# Side-chain substitutions in a minibinder against a DksA C4-type domain-containing protein

The target is a DksA C4-type domain-containing protein from Mycobacteriaceae, and the sequence used may represent a single domain of it.

Target sequence: MTSRAGDESTTAEGVGAGQPAPPGDLELAGMEIPEDAGDHRDALIDILSRIPPHWGRWIDCEAGWFPLIVELHGQLLELDPNYVVRQVKEKFGSLRYYAGSSIADPVAQQRFSTLLEIAERFSTTVCEVCANPARLSVSNDSEPWHKTICTTCAQNVAANTGRVFRPHVPPPR

Starting minibinder, 77 residues: MSRRKMREFIKKLAERLGEKPEFGPYVEVLYELAGEEPDDLTEIVLELGKRTGRDEDKIFELFSRNKELIEEVMEEV

This is the structural model for those sequences.
């Protein structure tokens, strides 16, 4: 398990009642706000505050996806202002935004799920690092890593780490 | 946590939680997940809901109620 923290501190929800806490209270809430959140900081805090206590209040992806994450958050809020977040991360090159809604209306539930699916699919066209257009790529490791990364950022990664990402080439039709 | 530590954690968790009747539906799936290298406890619970068809929110609540035992197992690995 990659949980930071069998030992993470107590919860924003115990402290902040679903609202983002002021900066000083965020450490009491156990939130890990990305240093590179920029203009997205308040929205990311609101997202993290929806993760229940002790379930890991961090975003495990790079900043290139923060704009699409914040856009998705706004769309989900319109459907359910009280929706719950379980986890936000990259996995196999796509966004995984694990969230749920308790709305009884099945049409609204379907719309909620569809928004999550659209955002996941869209994330495979957006560079995780810089937000420029990108393609799902695979690394040259013996167990290949998947990442949606543009050519420029892939060149920087190769220069800095030696890991080479190339666009995923689907099998012939 | 290393892949080895993650596998040990999930196996011990299945063993310890399996002593409690309310975890009965999840024990076999936990053993399956130990071989699959999930990222963390959140992903484990999400997979439990998916594979058993049980209410995800109730599984999260069940695991939250057993937080002390889970932390104890985590520290043992």

The site comprises the target's strand residues R86, Q87, K89, K91 and Y98 and its loop residues H54, W55 and F92, mixing positive charges with aromatic rings. The binder faces it mainly with helices 3 and 4 and the loop preceding helix 3. All structures and changes in binding described here are computed, not measured. Each variant is built on, and compared with, the best design so far, called the working design.

## 1. L41D

Binder L41, in helix 3, rests against target W55. When aspartate replaces it, predicted affinity falls, and the substitution is discarded. No reliable binding arrangement emerges, plausibly because a short, charged side chain is a poor partner for the largely nonpolar indole ring.

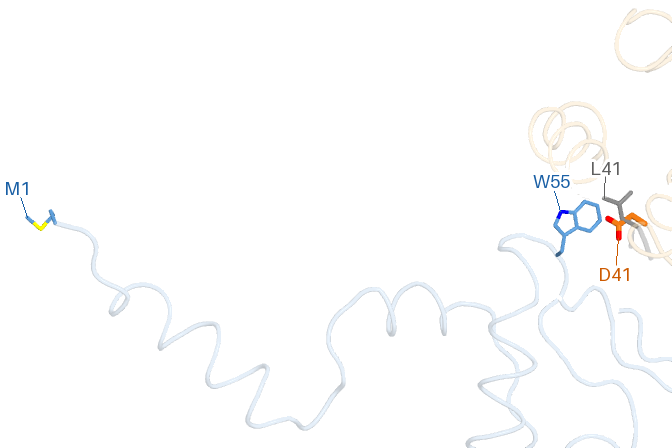
L41D beside target M1 and W55, with the old side chain in gray, the new one in orange and target residues in blue. In every panel, a dashed line is a polar contact in that particular model; only those that persist from model to model count as bonds in the text.

## 2. R16K

R16, in binder helix 1, has no consistent contact with the target. If R16K were made, binding would be expected to suffer severely. The variant cannot be placed confidently on the target, although the charge is conserved, and the contacts do not explain why.

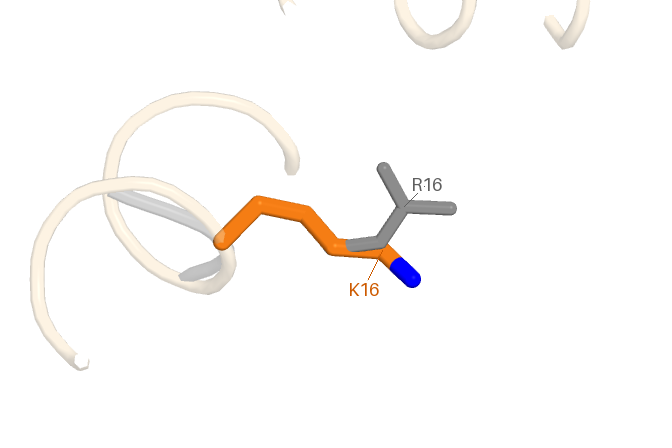
R16K laid onto the earlier design's pose, with no target residue near enough to draw.

## 3. D40I

Binder D40, in the loop before helix 3, hydrogen-bonds to target Q87. The expectation is that D40I greatly weakens binding. The complex is poorly defined, perhaps because an isoleucine side chain cannot form that hydrogen bond.

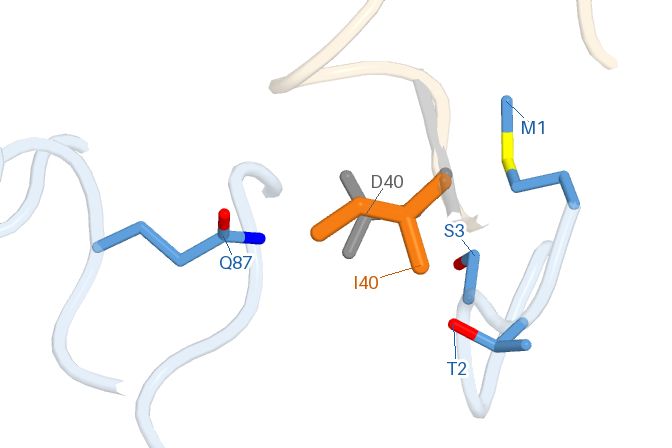
D40I laid onto the earlier design's pose, with target M1, T2, S3 and Q87.

## 4. D40V

The same aspartate, partner to target Q87, now becomes valine. With this substitution, predicted affinity drops sharply. Again no dependable pose results. Valine is smaller than isoleucine, so lost polarity or β-branching in the loop seems a likelier cause than size alone.

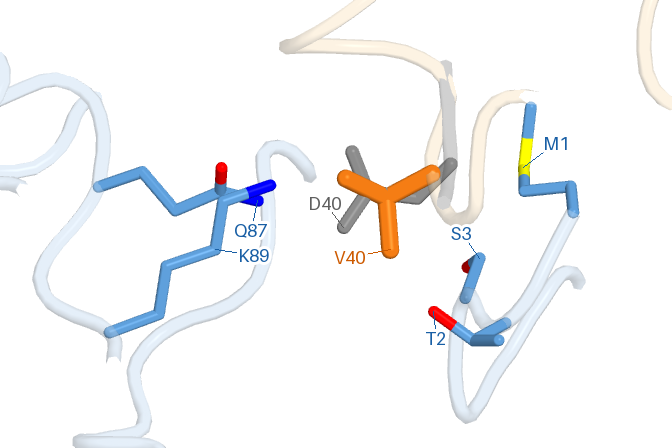
D40V laid onto the earlier design's pose, with target M1, T2, S3, Q87 and K89.

## 5. F63L

F63, in binder helix 4, lies against target W55. Were it changed to leucine, binding is predicted to be badly compromised. The binder's placement becomes uncertain. Leucine is still hydrophobic, which suggests that the reach or flat face of the phenyl ring matters here.

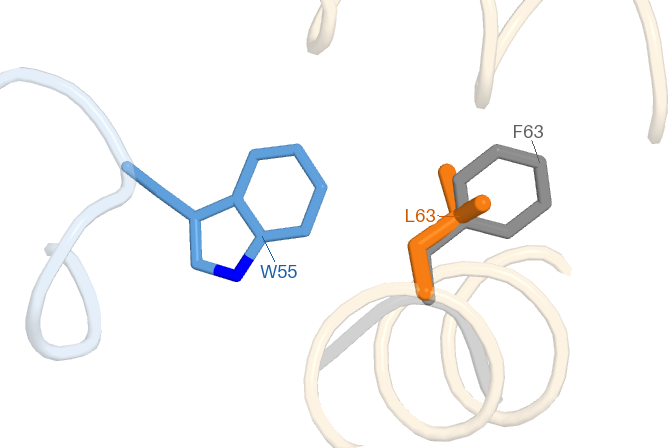
F63L laid onto the earlier design's pose, next to target W55.

## 6. M1Y

The binder's N-terminal M1 makes no lasting contact with the target. The prediction is that M1Y leaves binding about the same. Tyrosine likewise finds no steady partner, which probably explains the indifference, and the starting sequence remains the working design.

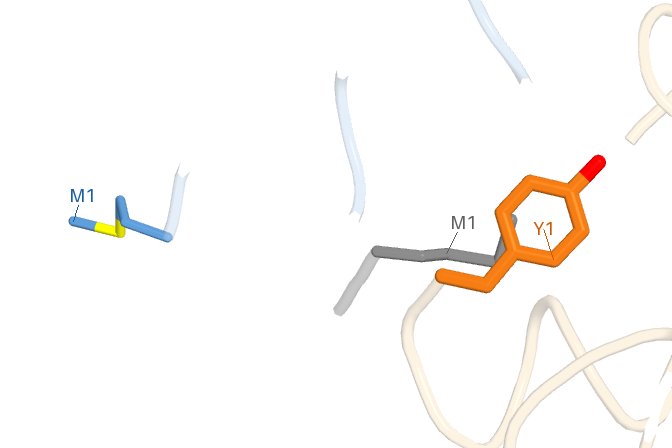
Binder substitution M1Y, shown with the target's own M1.

## 7. K67R

K67, in binder helix 4, only grazes target H54. When arginine is put in its place, computed affinity falls steeply. No trustworthy pose is obtained. The broader guanidinium group may fit poorly, but so light a contact hardly accounts for so large a loss.

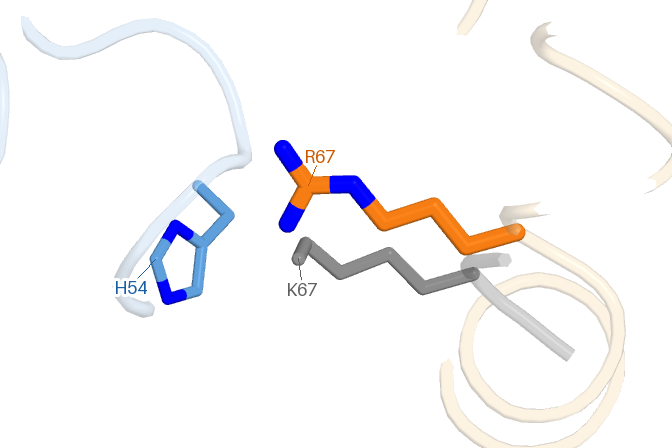
K67R beside target H54.

## 8. T42V

Binder T42, in helix 3, sits against target R86 and Q87. If valine took its place, binding would be expected to improve. V42 keeps both contacts and adds target W55. Exchanging a hydroxyl for a methyl preserves the shape while probably offering the indole a better nonpolar surface. T42V enters the working design.

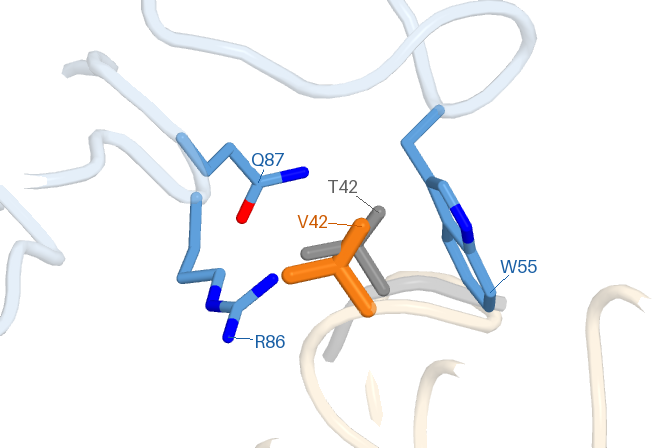
T42V among target W55, R86 and Q87.

## 9. V42I+L46F

In binder helix 3, V42 contacts target W55, R86 and Q87, while L46 meets target Y98. Together, V42I and L46F are predicted to weaken binding greatly, and no clear binding mode remains. Both side chains grow, so crowding is plausible, but neither can be blamed individually.

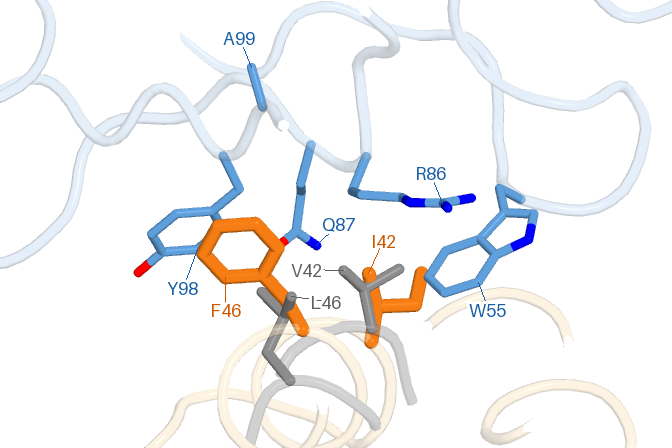
V42I+L46F with target W55, R86, Q87, Y98 and A99.

## 10. D40K+F60D

In the working design, D40 hydrogen-bonds to target Q87 and forms a salt bridge with target K89, while F60, in helix 4, leans on target W55 and R86. When both are replaced, predicted affinity plummets and the pose is unresolved. Lysine could repel K89, and aspartate removes an aromatic surface, but their effects cannot be separated.

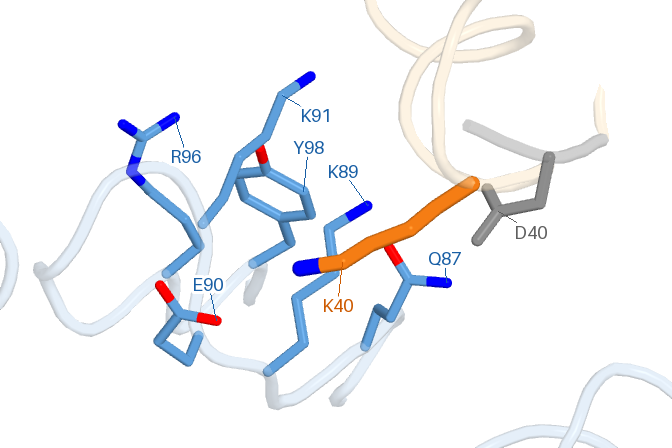
D40K laid onto the earlier design's pose, with target Q87, K89, E90, K91, R96 and Y98.

## 11. V42T+V45I

Binder V42, touching target W55, R86 and Q87, reverts to threonine, while its helix 3 neighbour V45, against W55, becomes isoleucine. If both changes were made, modelled binding would be severely impaired. No convincing complex forms. Because the starting design does dock with T42, the reversion alone seems insufficient, and the extra carbon of I45 may crowd W55.

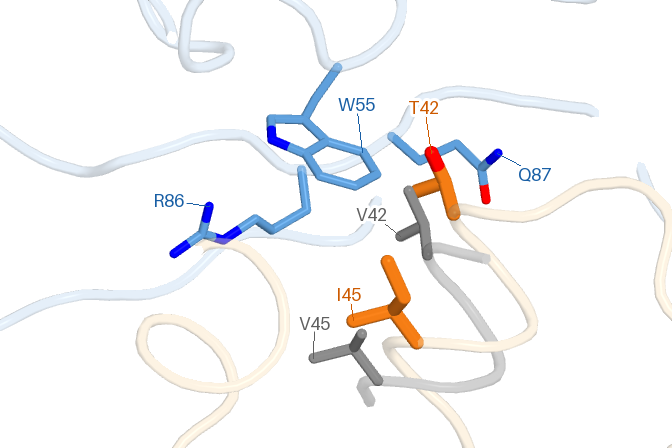
V42T+V45I with target W55, R86 and Q87.

## 12. L46M+F60Y

Binder L46 contacts target Y98, and binder F60 contacts target W55 and R86. The expectation is that this pair makes binding much weaker. The interface can no longer be modelled with confidence. Methionine's flexibility or tyrosine's added hydroxyl could disturb the fit, but the variant does not distinguish them.

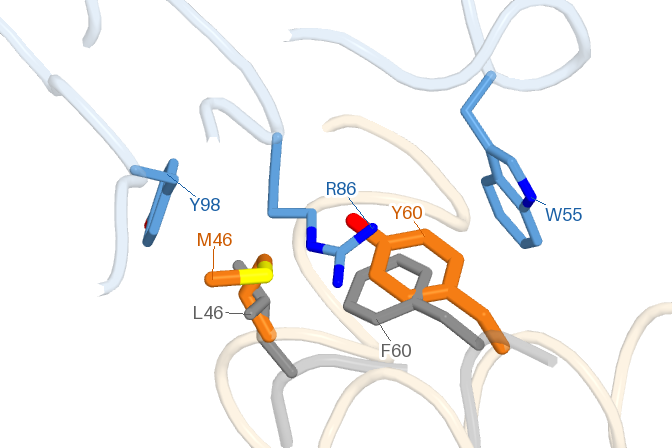
L46M+F60Y with target W55, R86 and Y98.

## 13. F60A

Here binder F60 alone is changed, removing the ring that meets target W55 and R86. With alanine, predicted affinity falls, and the working design retains phenylalanine.

The binder shifts, and A60 touches only W55. Binder L46 and E56 gain packing against W55, and D57 hydrogen-bonds to it. Meanwhile binder L41 loses W55, V42 loses R86, and D39 loses a salt bridge to target K91. The ring therefore appears to help set the binder's orientation.

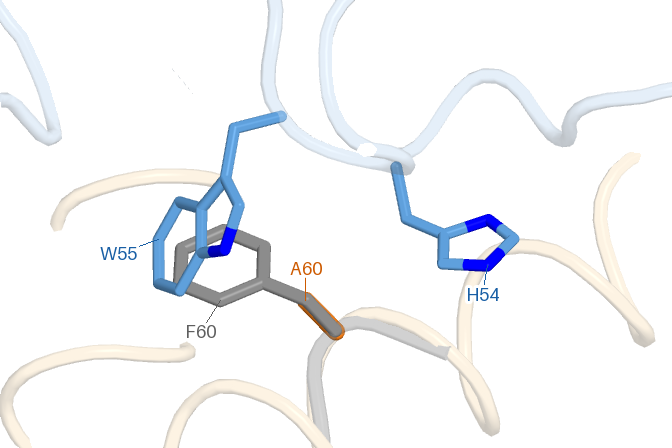
F60A with target H54 and W55, the old binder laid onto the new pose.

## 14. V27I+P38E

Neither V27, in binder helix 2, nor P38, in the following loop, holds a steady target contact. If V27I+P38E were introduced, binding would be expected to improve.

I27 still lacks a regular partner, but E38 brushes target K91, and binder E37 gains a backbone hydrogen bond to that lysine. Removing proline may free the loop while adding a complementary charge, although a contribution from I27 cannot be excluded. Both substitutions are carried forward.

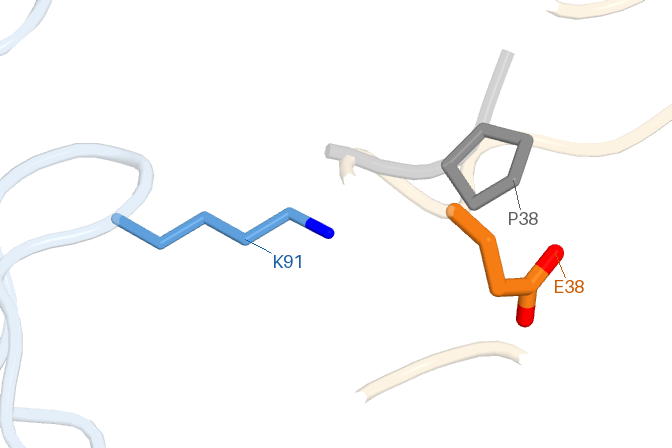
P38E beside target K91.

## 15. E38Q

Binder E38, in marginal contact with target K91, becomes its neutral amide counterpart. The prediction is that this weakens binding. Q38 has no persistent contact, binder E37 loses its backbone bond to K91, and binder E43 no longer lies against target Y98. The negative charge probably helps draw the loop toward the lysine, and E38 stays.

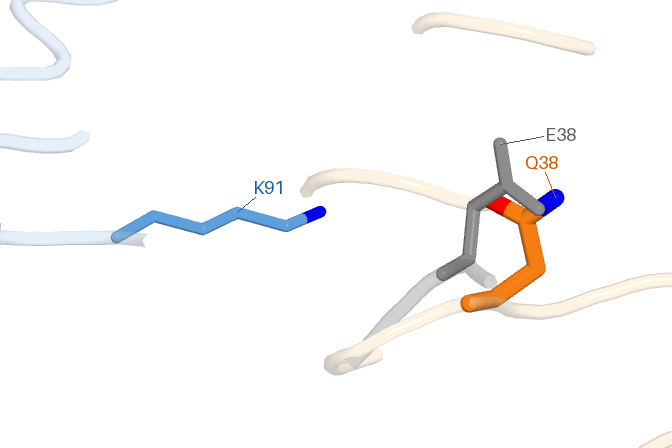
E38Q beside target K91.

## 16. D40S

Binder D40 still hydrogen-bonds to target Q87 and pairs with target K89. When serine is put there, predicted affinity rises, and D40S joins the working design. The pose shifts, and S40 keeps the bond to Q87 without the salt bridge. Read alongside isoleucine and valine, this suggests that a small hydrogen-bonding side chain matters more here than negative charge.

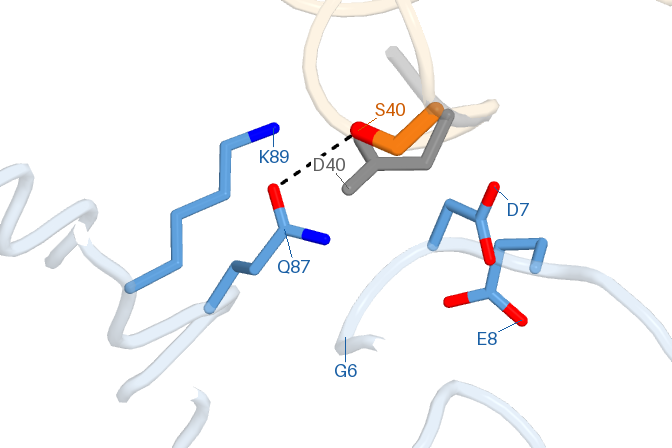
D40S with target G6, D7, E8, Q87 and K89, the old binder laid onto the new pose.

## 17. V42A

Binder V42 nestles among target W55, R86 and Q87. If it were trimmed to alanine, predicted binding would be greatly compromised. No well-defined pose survives, presumably because a lone methyl cannot fill the space between those residues. Valine is retained.

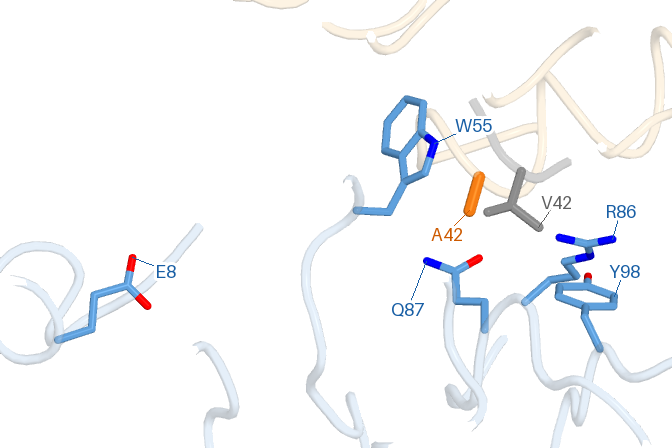
V42A with target E8, W55, R86, Q87 and Y98.

## The resulting design and what the target favors

The best design overall carries V27I+P38E+D40S+T42V. It is predicted to bind far better than the starting design, and its interface is modelled with confidence.

Final sequence: MSRRKMREFIKKLAERLGEKPEFGPYIEVLYELAGEEEDSLVEIVLELGKRTGRDEDKIFELFSRNKELIEEVMEEV

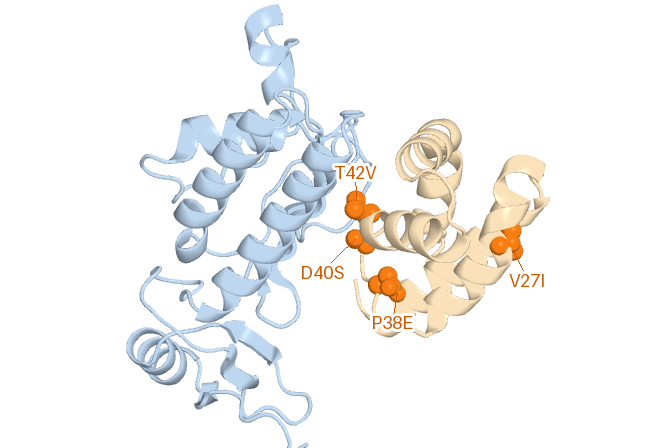
The final complex, with the target in pale blue, the binder in pale orange and side chains that differ from the start as orange spheres.

The predictions favor a closely fitted nonpolar surface around target W55, supplied by binder L41, V42, F60 and F63, with L46 against target Y98. Valine suits position 42 better than the more polar threonine or smaller alanine, and phenylalanine is the best residue tried at 60 and 63. Nearby, binder S64 hydrogen-bonds to W55, D57 pairs with target R86, and K67 rests on target H54.

Toward the target's lysines, the predictions favor an acidic surface. Binder D39 pairs with K89, E43 bridges K89 and K91 while hydrogen-bonding to Y98, and the E37 backbone engages K91, apparently helped by glutamate at 38. Position 40 does best with a small polar residue that bonds to target Q87.

The modelled results argue against aspartate at binder position 41, branched hydrophobic residues at 40, and neutralizing 38. Larger side chains at 42, 45, 46 and 60 also fare poorly, though only paired substitutions test them. Even conservative exchanges away from the central contacts, such as R16K and K67R, can carry a large predicted cost.